Student: What is the target, and where is its site?

Tutor: It is a DUF3024 domain-containing protein from an unclassified Shewanella, possibly just one domain of it. The site spans strands, neighbouring loops and some helical residues, mixing hydrophobic and charged side chains. All structures and binding effects here are computed, with no experimental measurement behind them.

Student: The target sequence is: MAISEFEIKRCEKELDKFIDEHRPPVHVRDQLDISYQIENQSVVLFEIRANFRNPSEKLDIPIAKATYVKTQKVWKIYWQKSDLKWHVYEPVATVKHLEDFLNVVGQNEYDCFFS

The starting 64-residue minibinder is: QEFTKAELIQQAYLERIAFKYLDNEEEAIKLAEKKVKSLSDDPEVVKRFKEYFKEFFKWLKSRQ

Predicted structure:
Amino acid sequence: MAISEFEIKRCEKELDKFIDEHRPPVHVRDQLDISYQIENQSVVLFEIRANFRNPSEKLDIPIAKATYVKTQKVWKIYWQKSDLKWHVYEPVATVKHLEDFLNVVGQNEYDCFFS
Amino acid sequence: QEFTKAELIQQAYLERIAFKYLDNEEEAIKLAEKKVKSLSDDPEVVKRFKEYFKEFFKWLKSRQ
């Protein structure tokens, strides 16, 4: 079941703050930036990276995903390994609030995200 | 030779090593090689990724 329009606006506010706090300096952003996408019950964080040999080509590299489980009222946290598959983030598999997911990613305590 | 889309994504993971270890080229190359060998046992693939990484590292350092 999809996230409601009101809940989407709340998520966007929190996500915009996270991006603003963690994105690289302005002079680097044409080569490396971060962003998010909200899909149904999931929030996906990703890097936007330019091909340094052809800077007009951009590639979106998934970093982390949180999927809302409505029946349990929790967000389930995933990370993407170099095999390009989503794996449960075992150190903190679920959190109650989207803000908690963003804090987990930002702390990157076990170097899983961005690796 | 051009890389496939999957290979371009794998190169992005290698690029993260360069950003993390910019001040220690020897360690960066060592870690990048270890990562590539975990992804492929084909010597030609490993060679291509290593060459890509060294080129990227040089480019990144020139931007500092």

Each variant is compared with the baseline, the best design so far. How would you classify the binder replacements Lys5→Leu, Leu8→Gln and Trp59→Phe together?

Tutor: Strongly affinity-enhancing, by prediction. The start has no reliable docked position. Now Leu5 in helix 1 rests on the target's Leu59, Gln8 grazes that leucine and Arg49, and Phe59 in helix 3 meets the target's Phe52. Hydrophobic pairing plausibly helps, though the three effects cannot be separated here. This becomes the baseline.

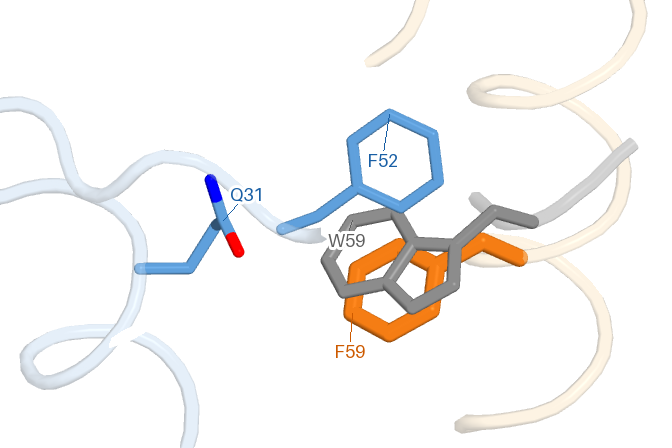
Binder Trp59→Phe beside target Gln31 and Phe52, with the old side chain gray, the new one orange and target residues blue. Dashes in these pictures mark polar contacts in a single prediction; the discussion ignores those that don't recur across predictions.

Student: Should Phe19→Ile be considered a gain-of-binding variant?

Tutor: Yes, it gains predicted binding and is kept. In helix 1, phenylalanine lies against the target's Val28, Gln31 and Leu32; isoleucine retains only the two aliphatic partners. The binder also shifts: its Gln11 reaches target Arg49, while its Ile9 leaves Leu84 and its Ala12 leaves Arg49. The smaller, branched side chain may allow better seating.

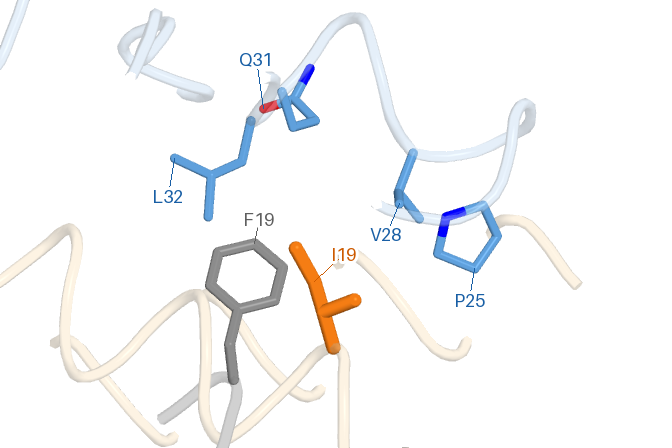
Binder Phe19→Ile with target Pro25, Val28, Gln31 and Leu32.

Student: How would Tyr13→Phe, Ile19→Leu and Phe56→Asn change the interaction?

Tutor: They are predicted to weaken it greatly, so the baseline stays. Beforehand, Tyr13 touches the target's Ser115, Ile19 its Val28 and Leu32, and Phe56 its Phe52. Afterwards no dependable arrangement emerges. Trading an aromatic ring for a small polar amide could be costly, but any of the three may contribute.

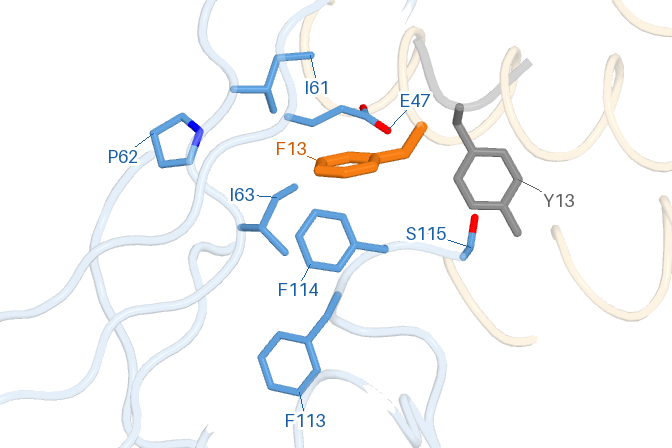
Binder Tyr13→Phe with target residues including Phe113, Phe114 and Ser115.

Student: Are Glu15→Asp and Arg16→Trp likely to hurt the interaction?

Tutor: No, they are expected to help, and both carry forward. In helix 1, Asp15 keeps the salt bridge to target Arg49, though not glutamate's packing. Arg16 has a salt bridge to target Glu47 and a hydrogen bond to the Phe114 backbone. Trp16 gives these up but hydrogen-bonds to Glu47, still covers Leu32 and Phe114, and adds Pro24, Ile34 and Ser115. A broad ring with one donor seems suited to this largely hydrophobic patch. Binder Ile9 also regains target Leu84, while binder Glu55 stops packing against target Phe52.

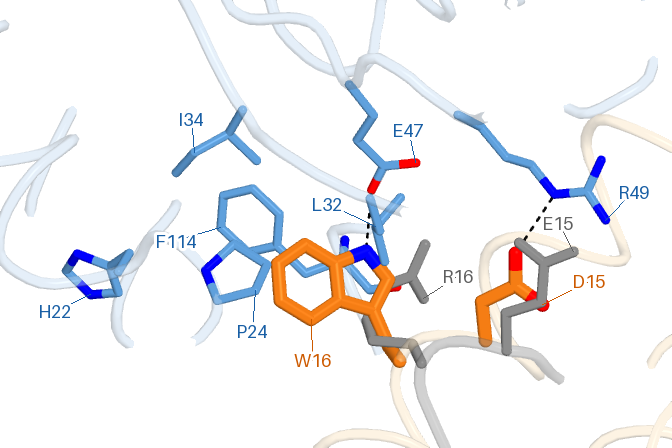
Binder Arg16→Trp and Glu15→Asp with target Pro24, Leu32, Ile34, Glu47, Arg49 and Phe114.

Student: Does binding get worse or better with Ala6→Lys, Trp16→Arg and Arg63→Lys?

Tutor: Worse, the prediction says, and none is kept. Position 6 only brushes the target's Ser82 either way. Arg16 restores the Glu47 salt bridge but loses Pro24, Ile34 and Ser115. In helix 3, Lys63 holds the salt bridge to target Asp30 but drops arginine's hydrogen bond to the His27 backbone. Either loss could matter.

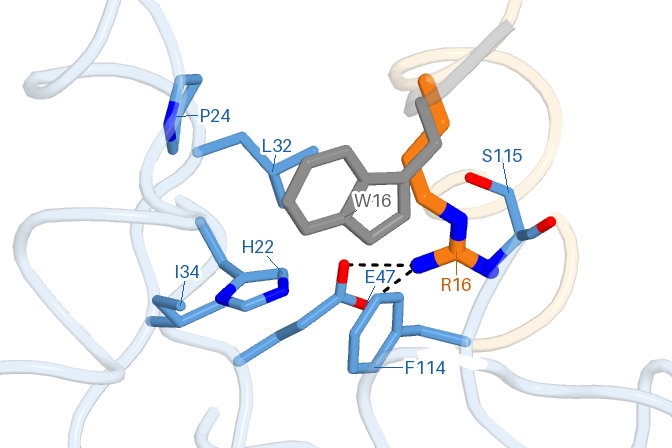
Binder Trp16→Arg with target Pro24, Leu32, Ile34, Glu47, Phe114 and Ser115.

Student: How would you classify Ala12→Thr with Lys35→Phe?

Tutor: Affinity-reducing in the prediction, so the baseline stands. Ala12 in helix 1 sits just within reach of the target's Glu47, Arg49 and Ile61, whereas threonine presses against Arg49. In helix 2, Lys35 skims target Ser115, and phenylalanine finds no lasting partner. Crowding at 12 or an exposed ring at 35 might be responsible.

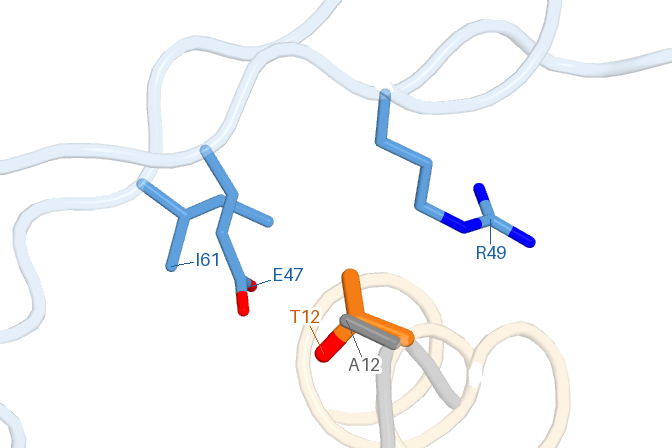
Binder Ala12→Thr with target Glu47, Arg49 and Ile61.

Student: Is Phe59→Trp alone a gain-of-binding variant?

Tutor: No, it loses a great deal of predicted binding, and phenylalanine stays. Both rings lie against the target's Gln31 and Phe52, and binder Glu55 even gains packing on Phe52, so the contacts don't explain the drop. The larger ring may fit poorly. This reversal suggests that Phe59 contributed to the first variant's gain.

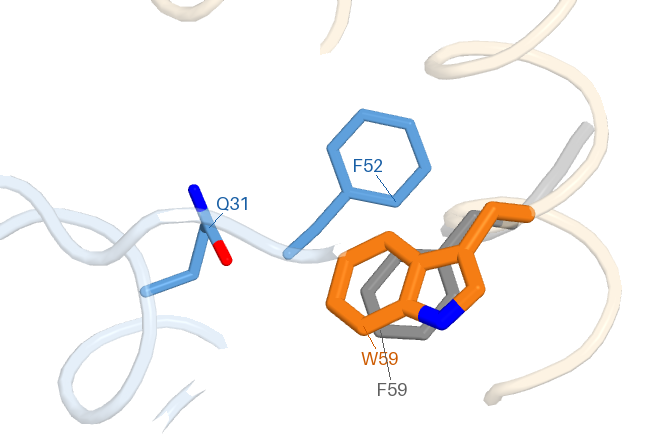
Binder Phe59→Trp with target Gln31 and Phe52.

Student: What would Glu55→Lys, Phe56→Tyr and Phe59→Tyr do to the interaction?

Tutor: They would weaken it sharply, as modelled, and are dropped. All lie in helix 3. Glu55 forms a salt bridge with the target's Arg53, where lysine puts positive beside positive. Tyr56 keeps target Phe52 but loses Gln31; Tyr59 keeps both and adds a hydrogen bond to Gln31. Repulsion is a plausible cause, though the hydroxyls may also be unwelcome.

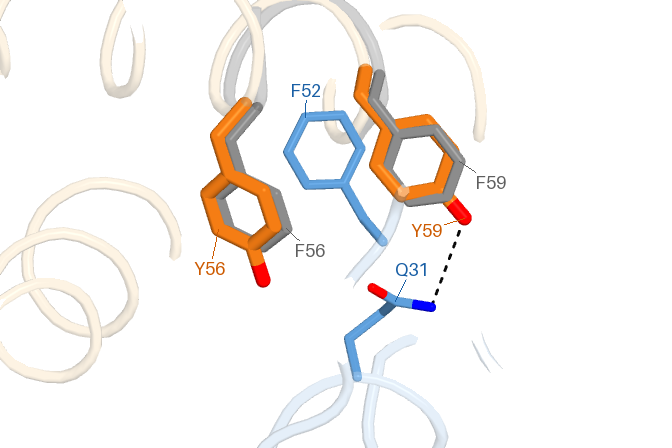
Binder Phe59→Tyr and Phe56→Tyr with target Gln31 and Phe52.

Student: Are Gln8→Trp and Asp15→Tyr likely to hurt?

Tutor: Yes, they are predicted to, so the baseline holds. Unlike the lightly touching glutamine, Trp8 lies on the target's Asn51 and Leu59, with a backbone hydrogen bond to Arg49. Tyr15 contacts target Leu32 and Arg49 and bonds to the Ala50 backbone, but the salt bridge is gone. Binder Gln11 and Tyr52 also lose their hydrogen bonds to Arg49, and Leu5 leaves target Leu59. New links to target Asp111 and Asn51 apparently cannot compensate.

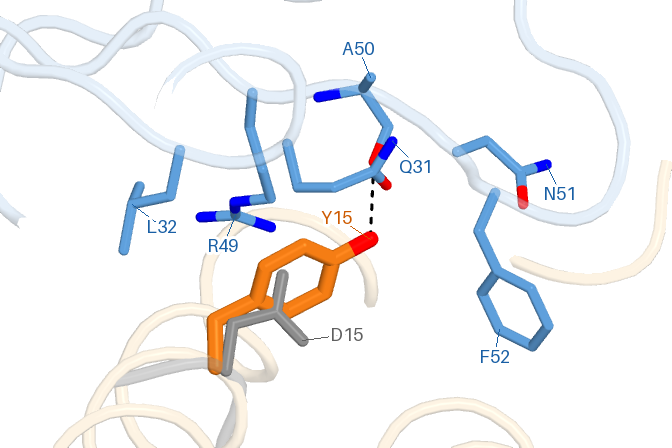
Binder Asp15→Tyr with target Leu32, Arg49, Ala50 and Asn51.

Student: Is binding worse or better with Ala6→Lys, Ile9→Val and Gln11→Leu?

Tutor: Better, by prediction, and this becomes the baseline. In helix 1, position 6 still hardly reaches the target's Ser82, and Val9 keeps isoleucine's partners, Ile61 and Leu84. Leu11 loses glutamine's hydrogen bond to target Arg49 but still leans on it, perhaps suiting arginine's hydrocarbon stem. Binder Gln8 settles onto target Leu59, while Tyr13 leaves Ser115. No single replacement can take the credit.

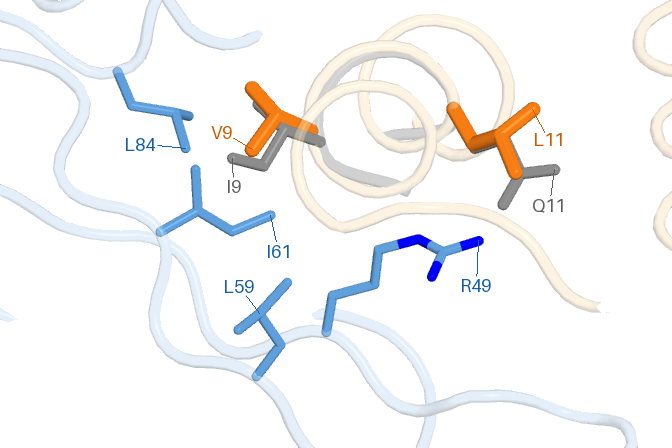
Binder Ile9→Val and Gln11→Leu with target Arg49, Leu59, Ile61 and Leu84.

Student: How would you classify Trp16→Arg by itself?

Tutor: Affinity-reducing, as computed, so tryptophan remains. Arginine makes a salt bridge to the target's Glu47 and a hydrogen bond to the Phe114 backbone, but abandons Pro24, Ile34 and Ser115. Binder Tyr13 picks up Ser115, and Arg63 loses target His27. With the replacement isolated, broad packing appears worth more here than a charge pair.

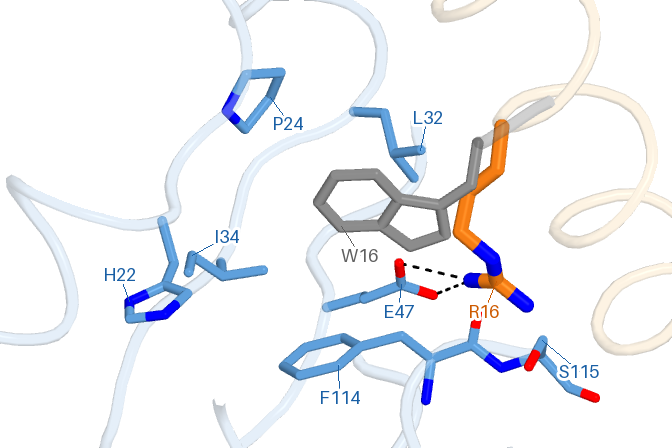
Binder Trp16→Arg with target Pro24, Leu32, Ile34, Glu47, Phe114 and Ser115.

Student: Do Leu5→Trp, Ala12→Met and Phe56→Tyr make a gain-of-binding variant?

Tutor: No, predicted binding falls steeply, and the baseline is unchanged. Trp5 adds the target's Ile61 to leucine's partners, Leu59 and Leu84. Met12 reaches Glu47, Ile61 and Ile63, making firmer contact than alanine. But Tyr56 again loses target Gln31, and binder Arg63 loses its His27 bond. Extra bulk may prop the binder away, though the blame cannot be divided.

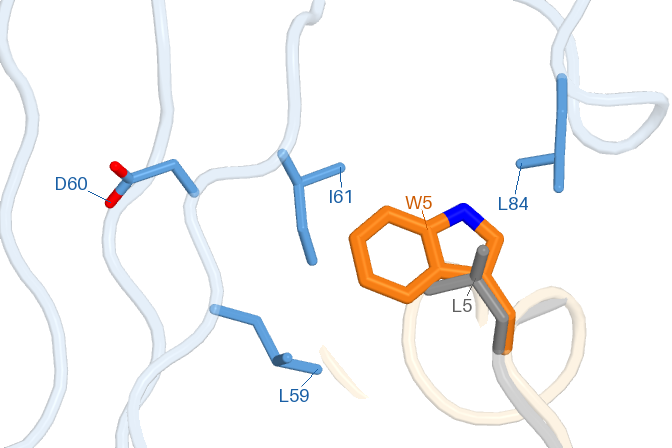
Binder Leu5→Trp with target Leu59, Asp60, Ile61 and Leu84.

Student: How would Lys6→Arg, Trp16→Phe and Tyr52→Phe affect the interaction?

Tutor: They are expected to weaken it severely and are discarded. No trustworthy binding mode remains to inspect. In the baseline, Lys6 is peripheral, Trp16 hydrogen-bonds to target Glu47, and Tyr52 in helix 3 bonds to target Arg49 while touching target Phe52. Phenylalanine can make neither side-chain bond, which may explain the result.

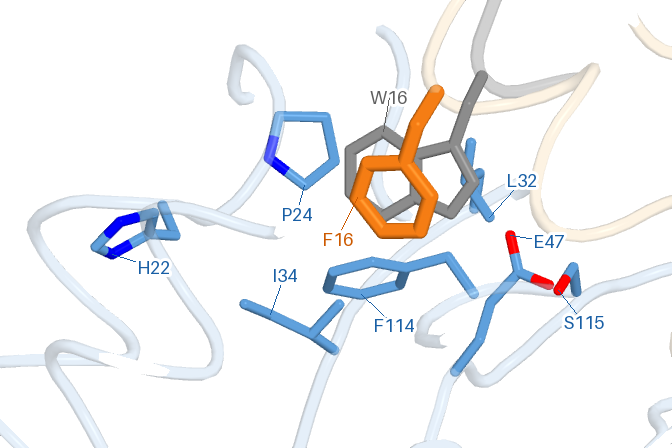
Binder Trp16→Phe with target Pro24, Leu32, Ile34, Glu47 and Phe114.

Student: Is Ala12→Tyr likely to hurt?

Tutor: Yes, badly, according to the prediction, so alanine stays. Tyrosine replaces alanine's faint contacts with packing against the target's Glu47, Ile61 and Ile63. Meanwhile binder Trp16 cedes target Ser115 to Tyr13, and Arg63 loses the His27 bond. Together with the threonine and methionine variants, this suggests there is little room at 12.

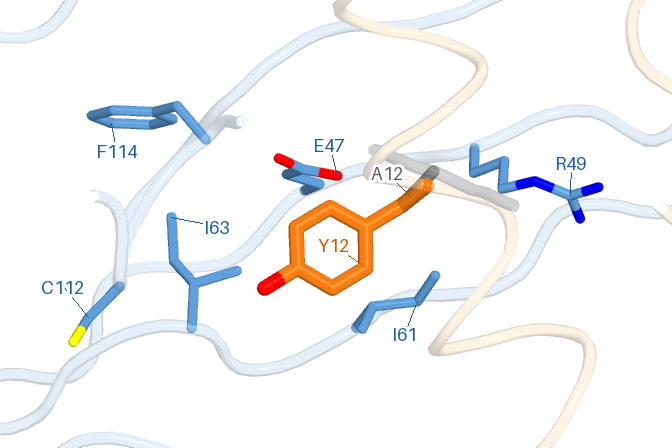
Binder Ala12→Tyr with target Glu47, Arg49, Ile61 and Ile63.

Student: Does Asn24→Asp make binding worse or better?

Tutor: Most likely neither: the prediction is about level, and the baseline stays. Neither side chain in this binder loop makes sustained contact with the target, so the added charge presumably has little to act on.

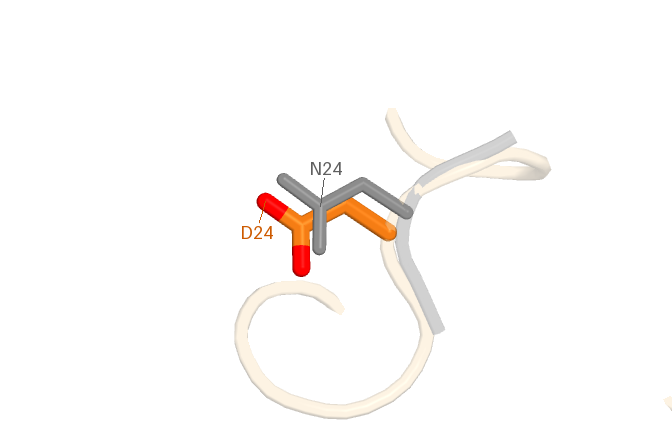
Binder Asn24→Asp, with no target residue close enough to draw.

Student: How would you classify Tyr13→Glu, Glu55→Leu and Phe56→Leu?

Tutor: Predicted to be affinity-reducing, so they are not kept. Tyr13 grazes the target's Asp111, Cys112 and Phe113, whereas glutamate rests on Ser115. Leu55 exchanges the Arg53 salt bridge for packing on target Phe52. Leu56 keeps phenylalanine's partners. Binder Asp15 and Leu60 gain target Gln31, while Phe59 loses it. The missing salt bridge and rings are all possible causes.

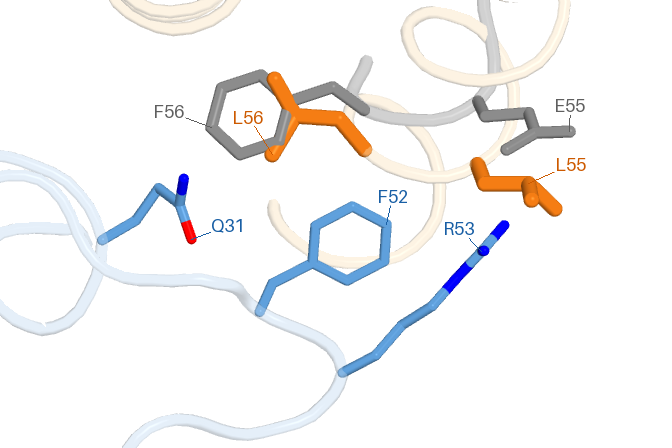
Binder Phe56→Leu and Glu55→Leu with target Gln31, Phe52 and Arg53.

Student: Which design is best overall?

Tutor: The baseline reached with Ala6→Lys, Ile9→Val and Gln11→Leu. It is predicted to bind far better than the start, with a confidently modelled interface. Its sequence is: QEFTLKEQVQLAYLDWIAIKYLDNEEEAIKLAEKKVKSLSDDPEVVKRFKEYFKEFFKFLKSRQ

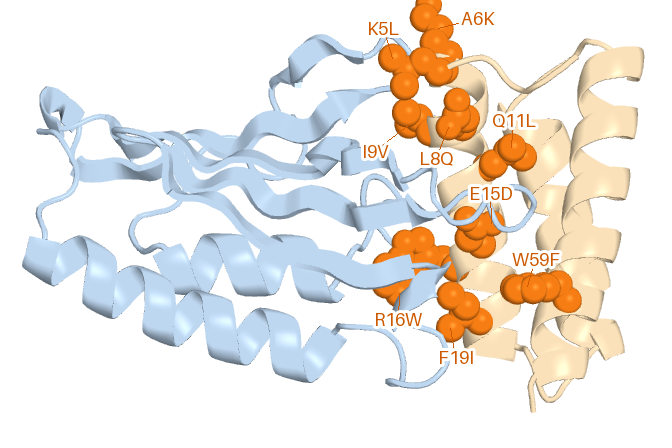
The whole final complex, target pale blue and binder pale orange, with side chains that differ from the start as orange spheres.

Student: What does this target want from a binder?

Tutor: On helix 1, the predictions favor tryptophan at 16, covering the target's hydrophobic patch and bonding to Glu47, with isoleucine at 19 against Val28 and Leu32. Leucine at 5 and valine at 9 share the target's Leu59, Ile61 and Leu84. Target Arg49 is surrounded by the binder's Leu11, Asp15 and Tyr52.

On helix 3, they favor phenylalanines at 56 and 59 against the target's Gln31 and Phe52, glutamate at 55 opposite Arg53, and arginine at 63 for Asp30 and His27. The clearest support is for positions 16, 19 and 59 and a small residue at 12, since the other interface positions change only in groups.

They disfavor bulk at 12, tryptophan at 59 and arginine at 16, and less certainly tyrosine at 56 or the loss of the acids at 15 and 55. Extra contacts alone do not ensure better predicted binding.